# Shaping a nanobody against an HxlR-type helix-turn-helix protein

We began with a 113-residue nanobody, modelled against a largely helical surface of its target, an HTH hxlR-type domain-containing protein from the Terrabacteria group.

Target sequence: MADRHTRVTVNGTSSQEGDCEPDSNVCGLRDVLDRIGDTWSVLVIIQLRLHGRRRFGQLLRSVEGISQRMLTVTLRRLQRDGLISRTVLDTSPPQVEYALTGTGESLTVVLRQLVDWATDNRESIAAARRRWDRGADTPTHSL

Starting nanobody: QVQLQESGGGLVQAGGSLRLSCAASGNYSRIGMGGWYRQAPGKEREFVAAILFPGRNTYADSVKGRFTISRDNAKNTVYLQMNSLKPEDTAVYYCASFDPSYWGQGTQVTVSS

Here is the predicted structure of the unmutated complex.
């Protein structure tokens, strides 16, 4: 029971791909891509950008479809990455608020540009999908 | 640089409706994540509604079920339909891009009891 498989690393010999720093278990580019590819993380970041400081219950209501368990996991991930801060207020009873850090705020600029791109290209992507689904632009494989 | 122009404000009785419009123009004529904020006298500006992604909108708790945000991409215009208005909704309403450094001039909404 005490024997754990703690020797497996995700950063072992992968320095050639993605070029992570040798003394870090964290690849900066890959970590950012993992966050912007995680729907719950993006939605939480956006809610904090729009509303400002929020309590757990407020976030749970704002992010439609998220479970309490998933919100807990998402907040812990974002806090671990330094994208949000967690503050215990001196109230009775004590209340916890979440807010973007400066790093989290700077990521929202990138997210805005990505959303703008997606919005600008929505019809082009939809049209391409319709052509593909009807086979109009799919060449025969005999080529 | 987005130039934003709000319209549609006015005086309305409690229980009434108004539709606000936000038109974007200038060298950047698209509204991506667009939204509405409001500021009542003596209060901080607060979030009202925003379009996050195509087909996904978000609302302040105080306006859910009463307000509806929408977008007409052909006109590059974002709308805020406000129903079941209350005196507490009295404020200057601002259209904003996701970046808060781009704000319109605001339009006054006054709800009489």
């Amino acid at each position: 029971m005490a024997d754990r498989h703690t020797r497996v690393t995700v950063n072992g010999t992968s320095s050639q791909e993605g070029d992570c720093e040798p003394d870090s278990n964290v690849c900066g580019l890959r970590d950012v891509l993992d966050r912007i590819g995680d729907t719950w993380s993006v939605l939480v970041i956006i809610q904090l950008r729009l509303h400002g400081r929020r309590r757990f219950g407020q976030l749970l209501r704002s992010v439609e479809g998220i479970s309490q368990r998933m919100l807990t996991v998402t907040l812990r991930r974002l806090q671990r990455d330094g994208l949000i801060s967690r503050t215990v207020l001196d109230t009775s009873p004590p209340q916890v608020e979440y807010a973007l850090t400066g790093t989290g705020e700077s990521l929202t600029v990138v997210l805005r540009q990505l959303v703008d791109w997606a919005t600008d290209n929505r019809e082009s992507i939809a049209a391409a999908r319709r052509r593909w689904d009807r086979g109009a632009d799919t060449p025969t494989h005999s080529l | 640089q987005v130039q934003l122009q709000e319209s549609g404000g006015g005086l309305v009785q409690a229980g009434g409706s108004l539709r606000l419009s936000c038109a974007a123009s200038g060298n950047y004529s698209r509204i991506g994540m667009g939204g509405w904020y409001r500021q009542a006298p003596g209060k901080e500006r607060e979030f009202v509604a925003a379009i996050l992604f195509p087909g996904r909108n978000t609302y302040a708790d105080s306006v859910k079920g009463r307000f509806t945000i929408s977008r007409d991409n052909a006109k590059n215009t974002v709308y805020l339909q406000m129903n079941s208005l209350k005196p507490e909704d009295t404020a200057v309403y601002y259209c904003a891009s996701f970046d808060p450094s781009y704000w319109g001039q605001g339009t006054q909404v006054t709800v009489s009891s």

In the middle of the interface, the binder's Met33, Leu52, Phe53 and Phe98 gathered around target Ile46, while its Phe47 and Ala50 covered target Leu50. Binder Arg30 formed a salt bridge with target Asp120, and binder Thr58 hydrogen-bonded to target Gln47.

Every structure and outcome here came from computation, and none was measured. Residues are numbered sequentially along each chain, without an antibody scheme, and belong to the binder unless marked as the target's. Each trial started from the best design so far, which we will call the template.

## Trial 1: A50S, P54N, Y59H

A50S, P54N and Y59H left the nanobody a weaker predicted binder. Ala50 had rested on target Leu50 and Pro54 on target Arg122, while Tyr59 had grazed target His51. Making two nonpolar contact residues polar may have been costly, but the variant could not be placed reliably, so its contacts were unknown.

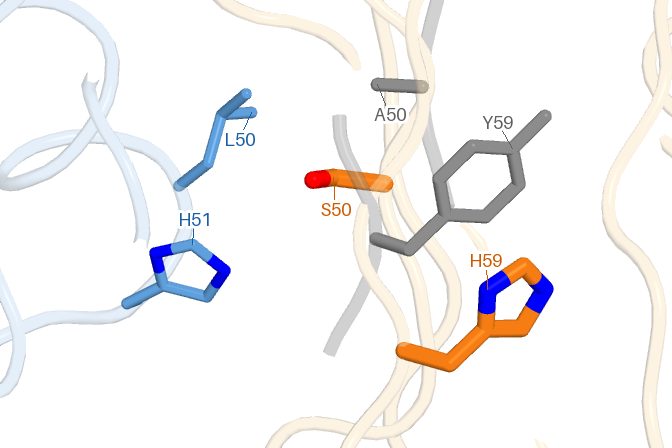
A50S and Y59H beside target Leu50 and His51, with old side chains gray, new ones orange and target residues blue. Throughout, dashed lines are the polar contacts of just the one model drawn; the description keeps to bonds found in a majority of the models.

## Trial 2: F98M

The predicted outcome of F98M was no real change in binding. In CDR3, Phe98 had lain against target Ile46, Arg49, Leu50, Thr108 and Arg112. Methionine kept all but the threonine and added a backbone hydrogen bond to target Arg49, while Asp99 gained a salt bridge with target Arg112. The gains perhaps offset the missing ring, and the template kept phenylalanine.

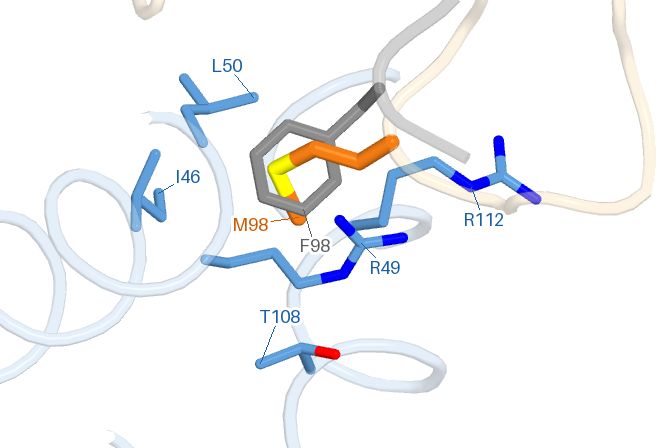
F98M among target Ile46, Arg49, Leu50, Thr108 and Arg112.

## Trial 3: Y59N

Y59N, applied to the template, yielded an equivalent binder in the prediction. Tyrosine and asparagine alike only brushed target His51 from this CDR2 position, so the ring apparently contributed little. The change was not kept.

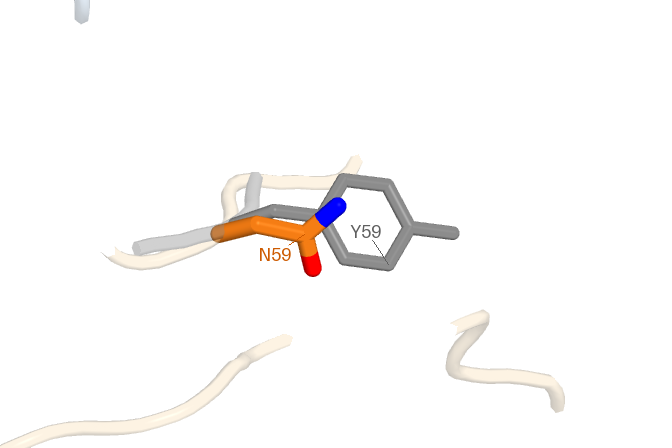
Y59N, with no target residue near enough to be drawn.

## Trial 4: Y28P

Y28P left the nanobody an equally good predicted binder. Tyr28, in CDR1, had only skimmed target Asp116, and proline made no lasting contact. There seemed to be little to lose here, and the starting design remained the template.

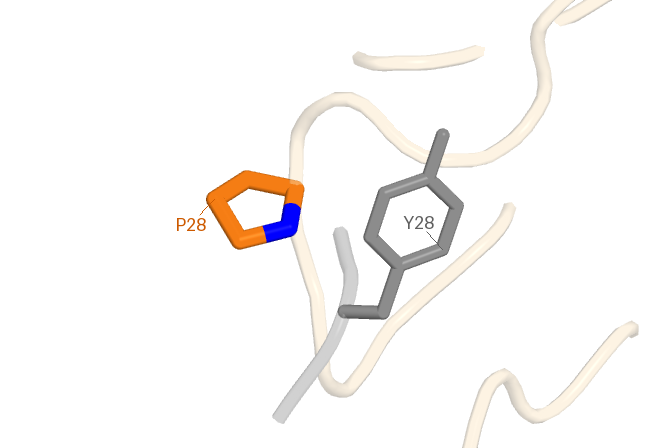
Y28P, with the old binder laid onto the new pose and no target residue close enough to draw.

## Trial 5: R30D, L52Y, T58E

The outcome of R30D, L52Y and T58E was a predicted loss of binding. Aspartate reversed the charge that had paired with target Asp120, tyrosine added bulk where leucine had met target Ile46, and glutamate replaced the hydrogen-bond partner of target Gln47. Any of these could have hurt, and no dependable pose emerged to help explain the loss.

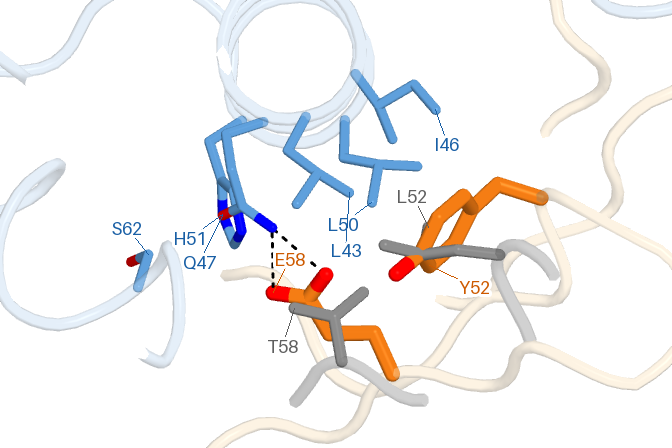
L52Y and T58E with target Leu43, Ile46, Gln47, Leu50, His51 and Ser62.

## Trial 6: Y28K

Y28K yielded a tighter predicted binder and became the template. Where tyrosine had grazed target Asp116, lysine grazed target Asp120. Elsewhere, Phe98 traded target Arg49 and Leu50 for target Leu111, and Asp99 gained a salt bridge with target Arg49, though Phe53 lost target Val115. A positive charge plausibly suited the two target aspartates, but so light a contact did not fully explain the gain.

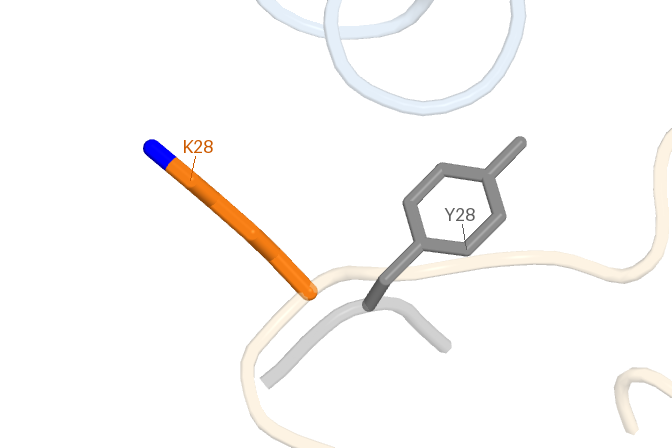
Y28K, with the old binder superimposed on the new pose and no target residue within drawing range.

## Trial 7: G32N, R56E, S101H

G32N, R56E and S101H left the nanobody a weaker binder in the model. Asn32 settled on target Thr119, which glycine had hardly reached. However, Glu56 lost arginine's contact with target Leu43 and its hydrogen bond to the backbone of target Glu64, and His101 lost a faint contact with target Arg112. The binder also shifted. Repulsion between the two glutamates was one possible cause.

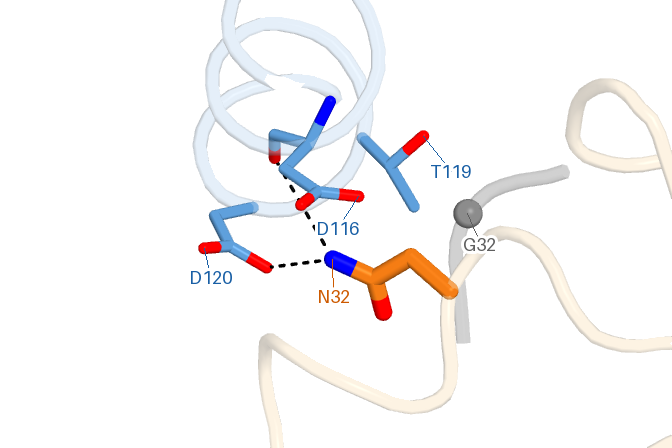
G32N near target Asp116, Thr119 and Asp120.

## Trial 8: G55Y

The computed outcome of G55Y was a loss of binding. Gly55, in CDR2, had scarcely met target Glu64, whereas tyrosine lay against target Thr39, Val42 and Leu43. But the binder moved, Phe53 came off target Leu43, and Arg56 lost its hydrogen bond to the backbone of target Glu64. In this template, accommodating the ring apparently cost more than it returned.

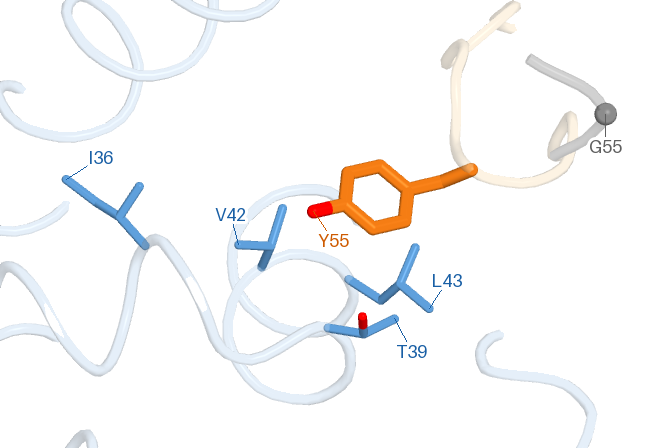
G55Y with target Ile36, Thr39, Val42 and Leu43, the old binder laid onto the new pose.

## Trial 9: R30N, M33I, R56S, P100R

R30N, M33I, R56S and P100R together yielded a far tighter predicted binder, and all were carried forward. Asn30 lightly touched target Thr119, giving up a salt bridge with target Glu123 but removing a positive charge near target Arg122. Ile33 kept methionine's contacts with target Ile46 and Val115, while Ser56 let go of target Leu43 and only brushed target Glu64.

In CDR3, Pro100 had made no stable contact, but Arg100 lay along target Arg49. Arginines can stack despite their like charges, which may have helped. Ala50 and Ser97 also gained packing, and no single change could take the credit.

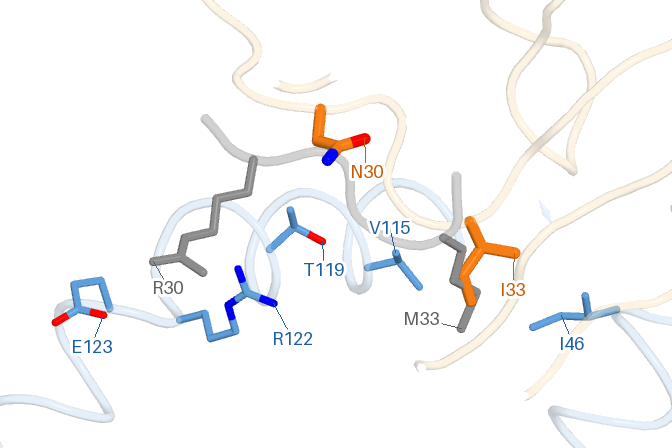
M33I and R30N with target Ile46, Val115, Thr119, Arg122 and Glu123.

## Trial 10: L52M, T58V, F98Y, S101L

L52M, T58V, F98Y and S101L left the nanobody a far weaker predicted binder, with no trustworthy pose. Leu52 had made only glancing contacts, and Ser101 had leaned on target Arg112. Valine lacked the hydroxyl of Thr58, which had hydrogen-bonded to target Gln47 and His51. Tyrosine added a hydroxyl where Phe98 had met target Ile46, Leu50 and Leu111. Either mismatch could have contributed, though neither was tested alone.

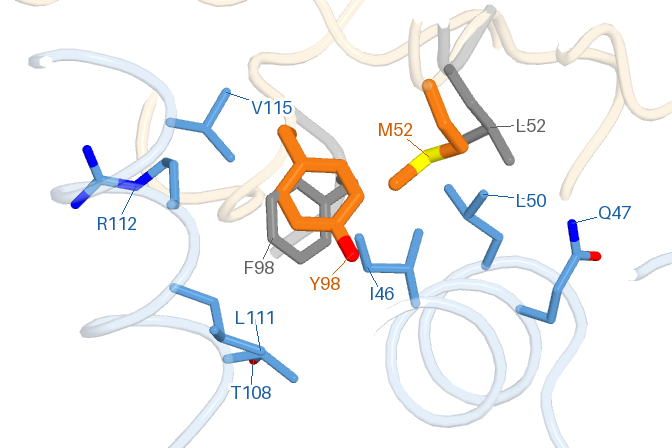
F98Y and L52M laid onto the earlier pose, with target Ile46, Gln47, Leu50, Thr108, Leu111, Arg112 and Val115.

## Trial 11: K28R, I31V, Y59P, S101V

The outcome of K28R, I31V, Y59P and S101V was a loss of predicted binding. Arg28 and Pro59 lost their predecessors' faint contacts, Val31 still grazed target Asp116, and Val101 exchanged packing on target Arg112 for a brush with target Val109. Proline may have distorted the end of CDR2, since nearby Thr58 lost its hydrogen bond to target His51 and Asp61 its salt bridge with target Arg54.

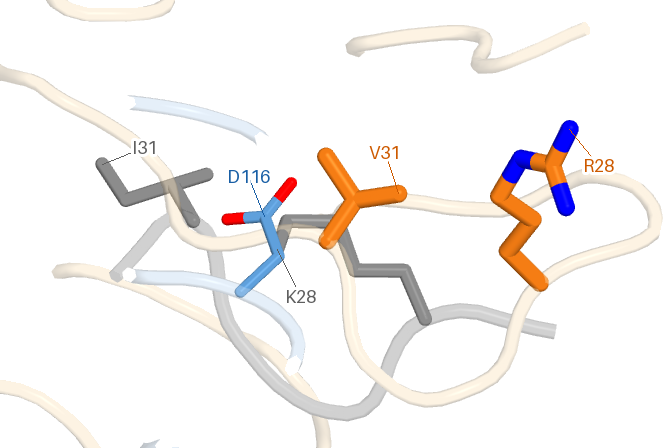
K28R and I31V beside target Asp116.

## Trial 12: A50M, S56N, S97L, R100I

A50M, S56N, S97L and R100I yielded a far looser binder in the prediction. Met50, Leu97 and Ile100 still met target Leu50, Arg112 and Arg49, respectively, while Asn56 found no steady partner. Yet Ile33 came off target Ile46, Thr58 stopped packing against target Gln47, and Phe98 left target Leu50. Extra bulk at binder positions 50 and 97 may have propped the surfaces apart.

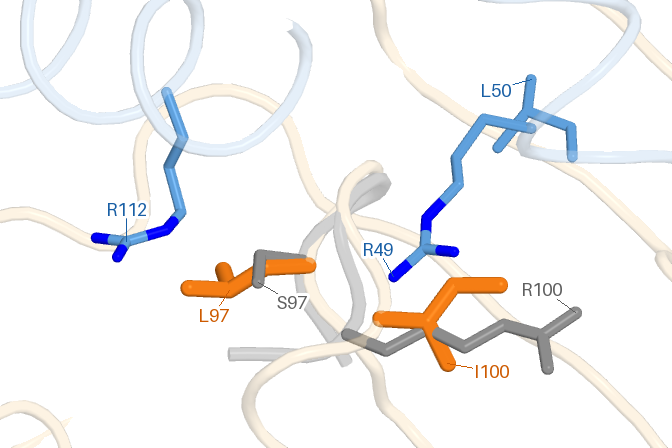
R100I and S97L with target Arg49, Leu50 and Arg112.

## Trial 13: N30R

N30R left the nanobody an equally good binder in the model and was not kept. Arginine lay against target Thr119, which asparagine had only skimmed. This reversal suggested that removing Arg30 had not been the main source of the gain in trial 9.

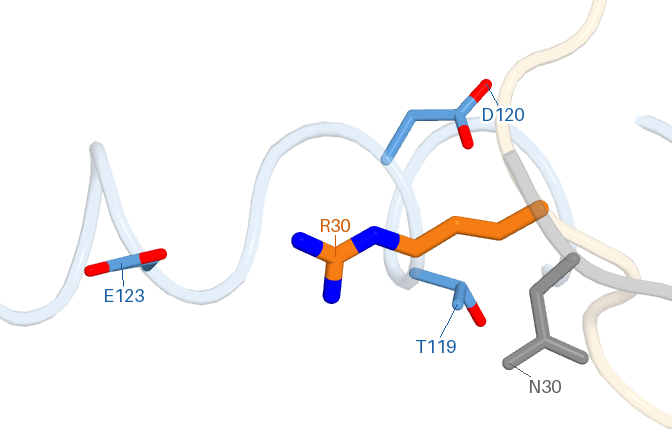
N30R near target Thr119, Asp120 and Glu123.

## Trial 14: G55Y

The predicted outcome of G55Y on this template was no real change in binding, so glycine stayed. Tyrosine again reached target Thr39 and Leu43, and Phe53 again lost that leucine. This time, however, neighbouring Ser56 gained a hydrogen bond and packing with target Glu64, which may explain why a previously harmful change was tolerated.

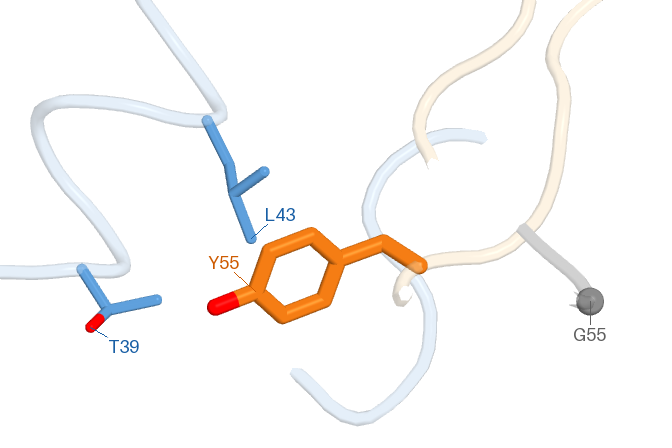
G55Y with target Thr39 and Leu43, the old binder superimposed on the new pose.

## Trial 15: F98M

F98M, applied to this template, yielded a looser predicted binder. Methionine kept target Ile46, Thr108, Leu111 and Arg112 but lost target Leu50, although Arg100 gained a hydrogen bond to the backbone of target Arg49. Unlike in trial 2, the ring had been spanning both target leucines, something the slimmer methionine apparently could not do.

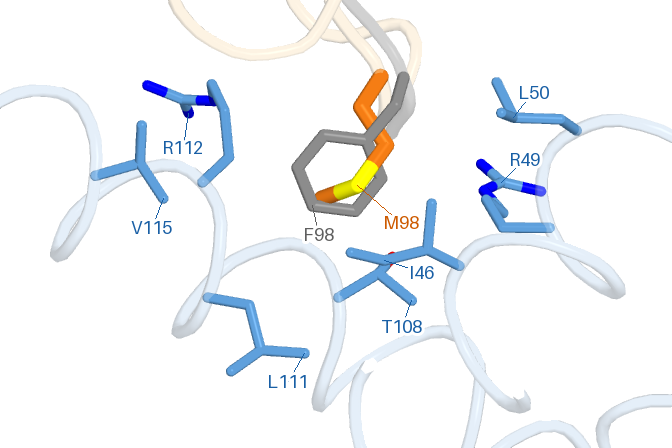
F98M among target Ile46, Arg49, Leu50, Thr108, Leu111, Arg112 and Val115.

## Trial 16: I33M, G55Y, S56R

I33M, G55Y and S56R left the nanobody a stronger predicted binder, and this became the template. Gly55 and Ser56 had only brushed target Glu64. Now Tyr55 covered target Thr39 and Leu43, while Arg56 lay on target Glu64 and hydrogen-bonded to the backbone of target Arg61. Met33 kept target Val115 but lost target Ile46. The wider reach of CDR2 plausibly helped, though the gain belonged to the combination.

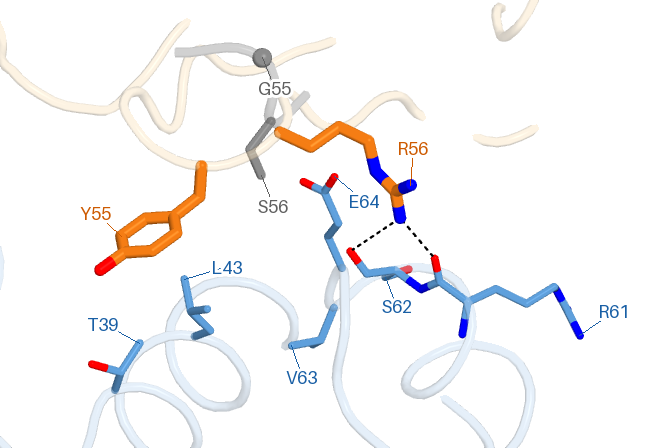
S56R and G55Y with target Thr39, Leu43, Arg61, Ser62, Val63 and Glu64.

## Trial 17: K28I, R56G, F98W

The computed outcome of K28I, R56G and F98W was a loss of binding. Ile28 still rested on target Asp116 but could not replace the salt bridge that lysine had by now formed with target Asp120. Gly56 gave up arginine's hydrogen bond and packing. Trp98 swapped target Leu50 for target Arg49, while Ser97, Asp99 and Tyr102 each lost a contact, perhaps because the larger ring crowded CDR3.

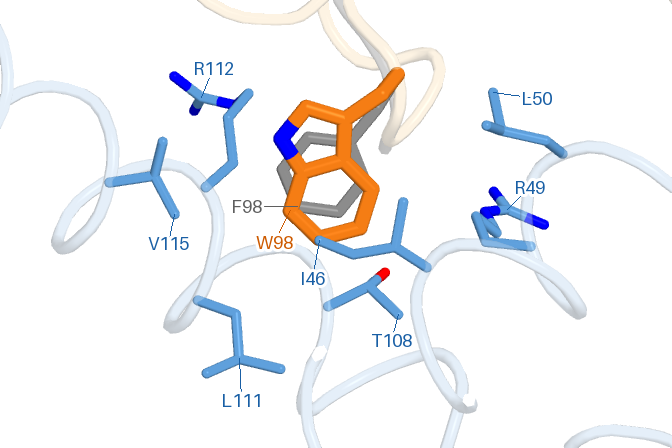
F98W among target Ile46, Arg49, Leu50, Thr108, Leu111, Arg112 and Val115.

## Trial 18: K28R, N30D, Y55N

K28R, N30D and Y55N yielded a looser predicted binder. Arg28 formed salt bridges with target Asp116 and Asp120, where lysine had bridged only the latter, but it also approached the positive target Arg112. Asp30 drew back from target Thr119, possibly repelled by nearby acids. Asn55 lost the ring's contacts with target Thr39 and Leu43, and Arg56 left target Arg61 and Glu64. Those losses apparently outweighed the added salt bridge.

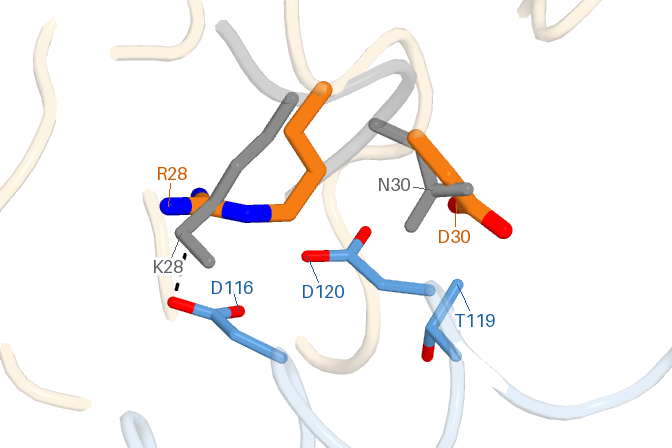
K28R and N30D near target Asp116, Thr119 and Asp120.

## What this target wants from a binder

The best design came from trial 16. It differed from the start by Y28K, R30N, G55Y and P100R, and was predicted to bind far better, through a confidently modelled interface.

Final nanobody: QVQLQESGGGLVQAGGSLRLSCAASGNKSNIGMGGWYRQAPGKEREFVAAILFPYRNTYADSVKGRFTISRDNAKNTVYLQMNSLKPEDTAVYYCASFDRSYWGQGTQVTVSS

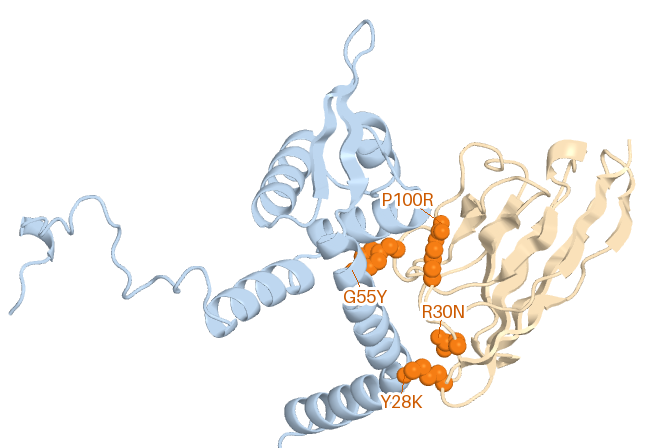
The whole final complex, with the target pale blue, the binder pale orange and side chains that differ from the start as orange spheres.

At the centre, the predictions favored Phe98 against the target's hydrophobic Ile46, Leu50 and Leu111, supported by Met33, Phe47 and a small Ala50. Around it they favored polar partners: Thr58 for target Gln47 and His51, Asp61 for target Arg54, and Asp99 and Tyr102 for target Arg112.

At the edges they favored Lys28 near target Asp116 and Asp120, the only change that helped on its own. Arg100 against target Arg49 arrived as part of a group. Tyr55 over target Thr39 and Leu43 depended on its setting, and did best with both Arg56 and the Asn30 and Arg100 of the later design.

The predictions argued against acids at binder positions 30, 56 and 58, extra bulk at 50 and 97, and losing the hydroxyl at 58, although those warnings all came from grouped changes. No design that replaced Phe98 improved on its template, so the favored course was to keep that ring seated and extend the contacts around it.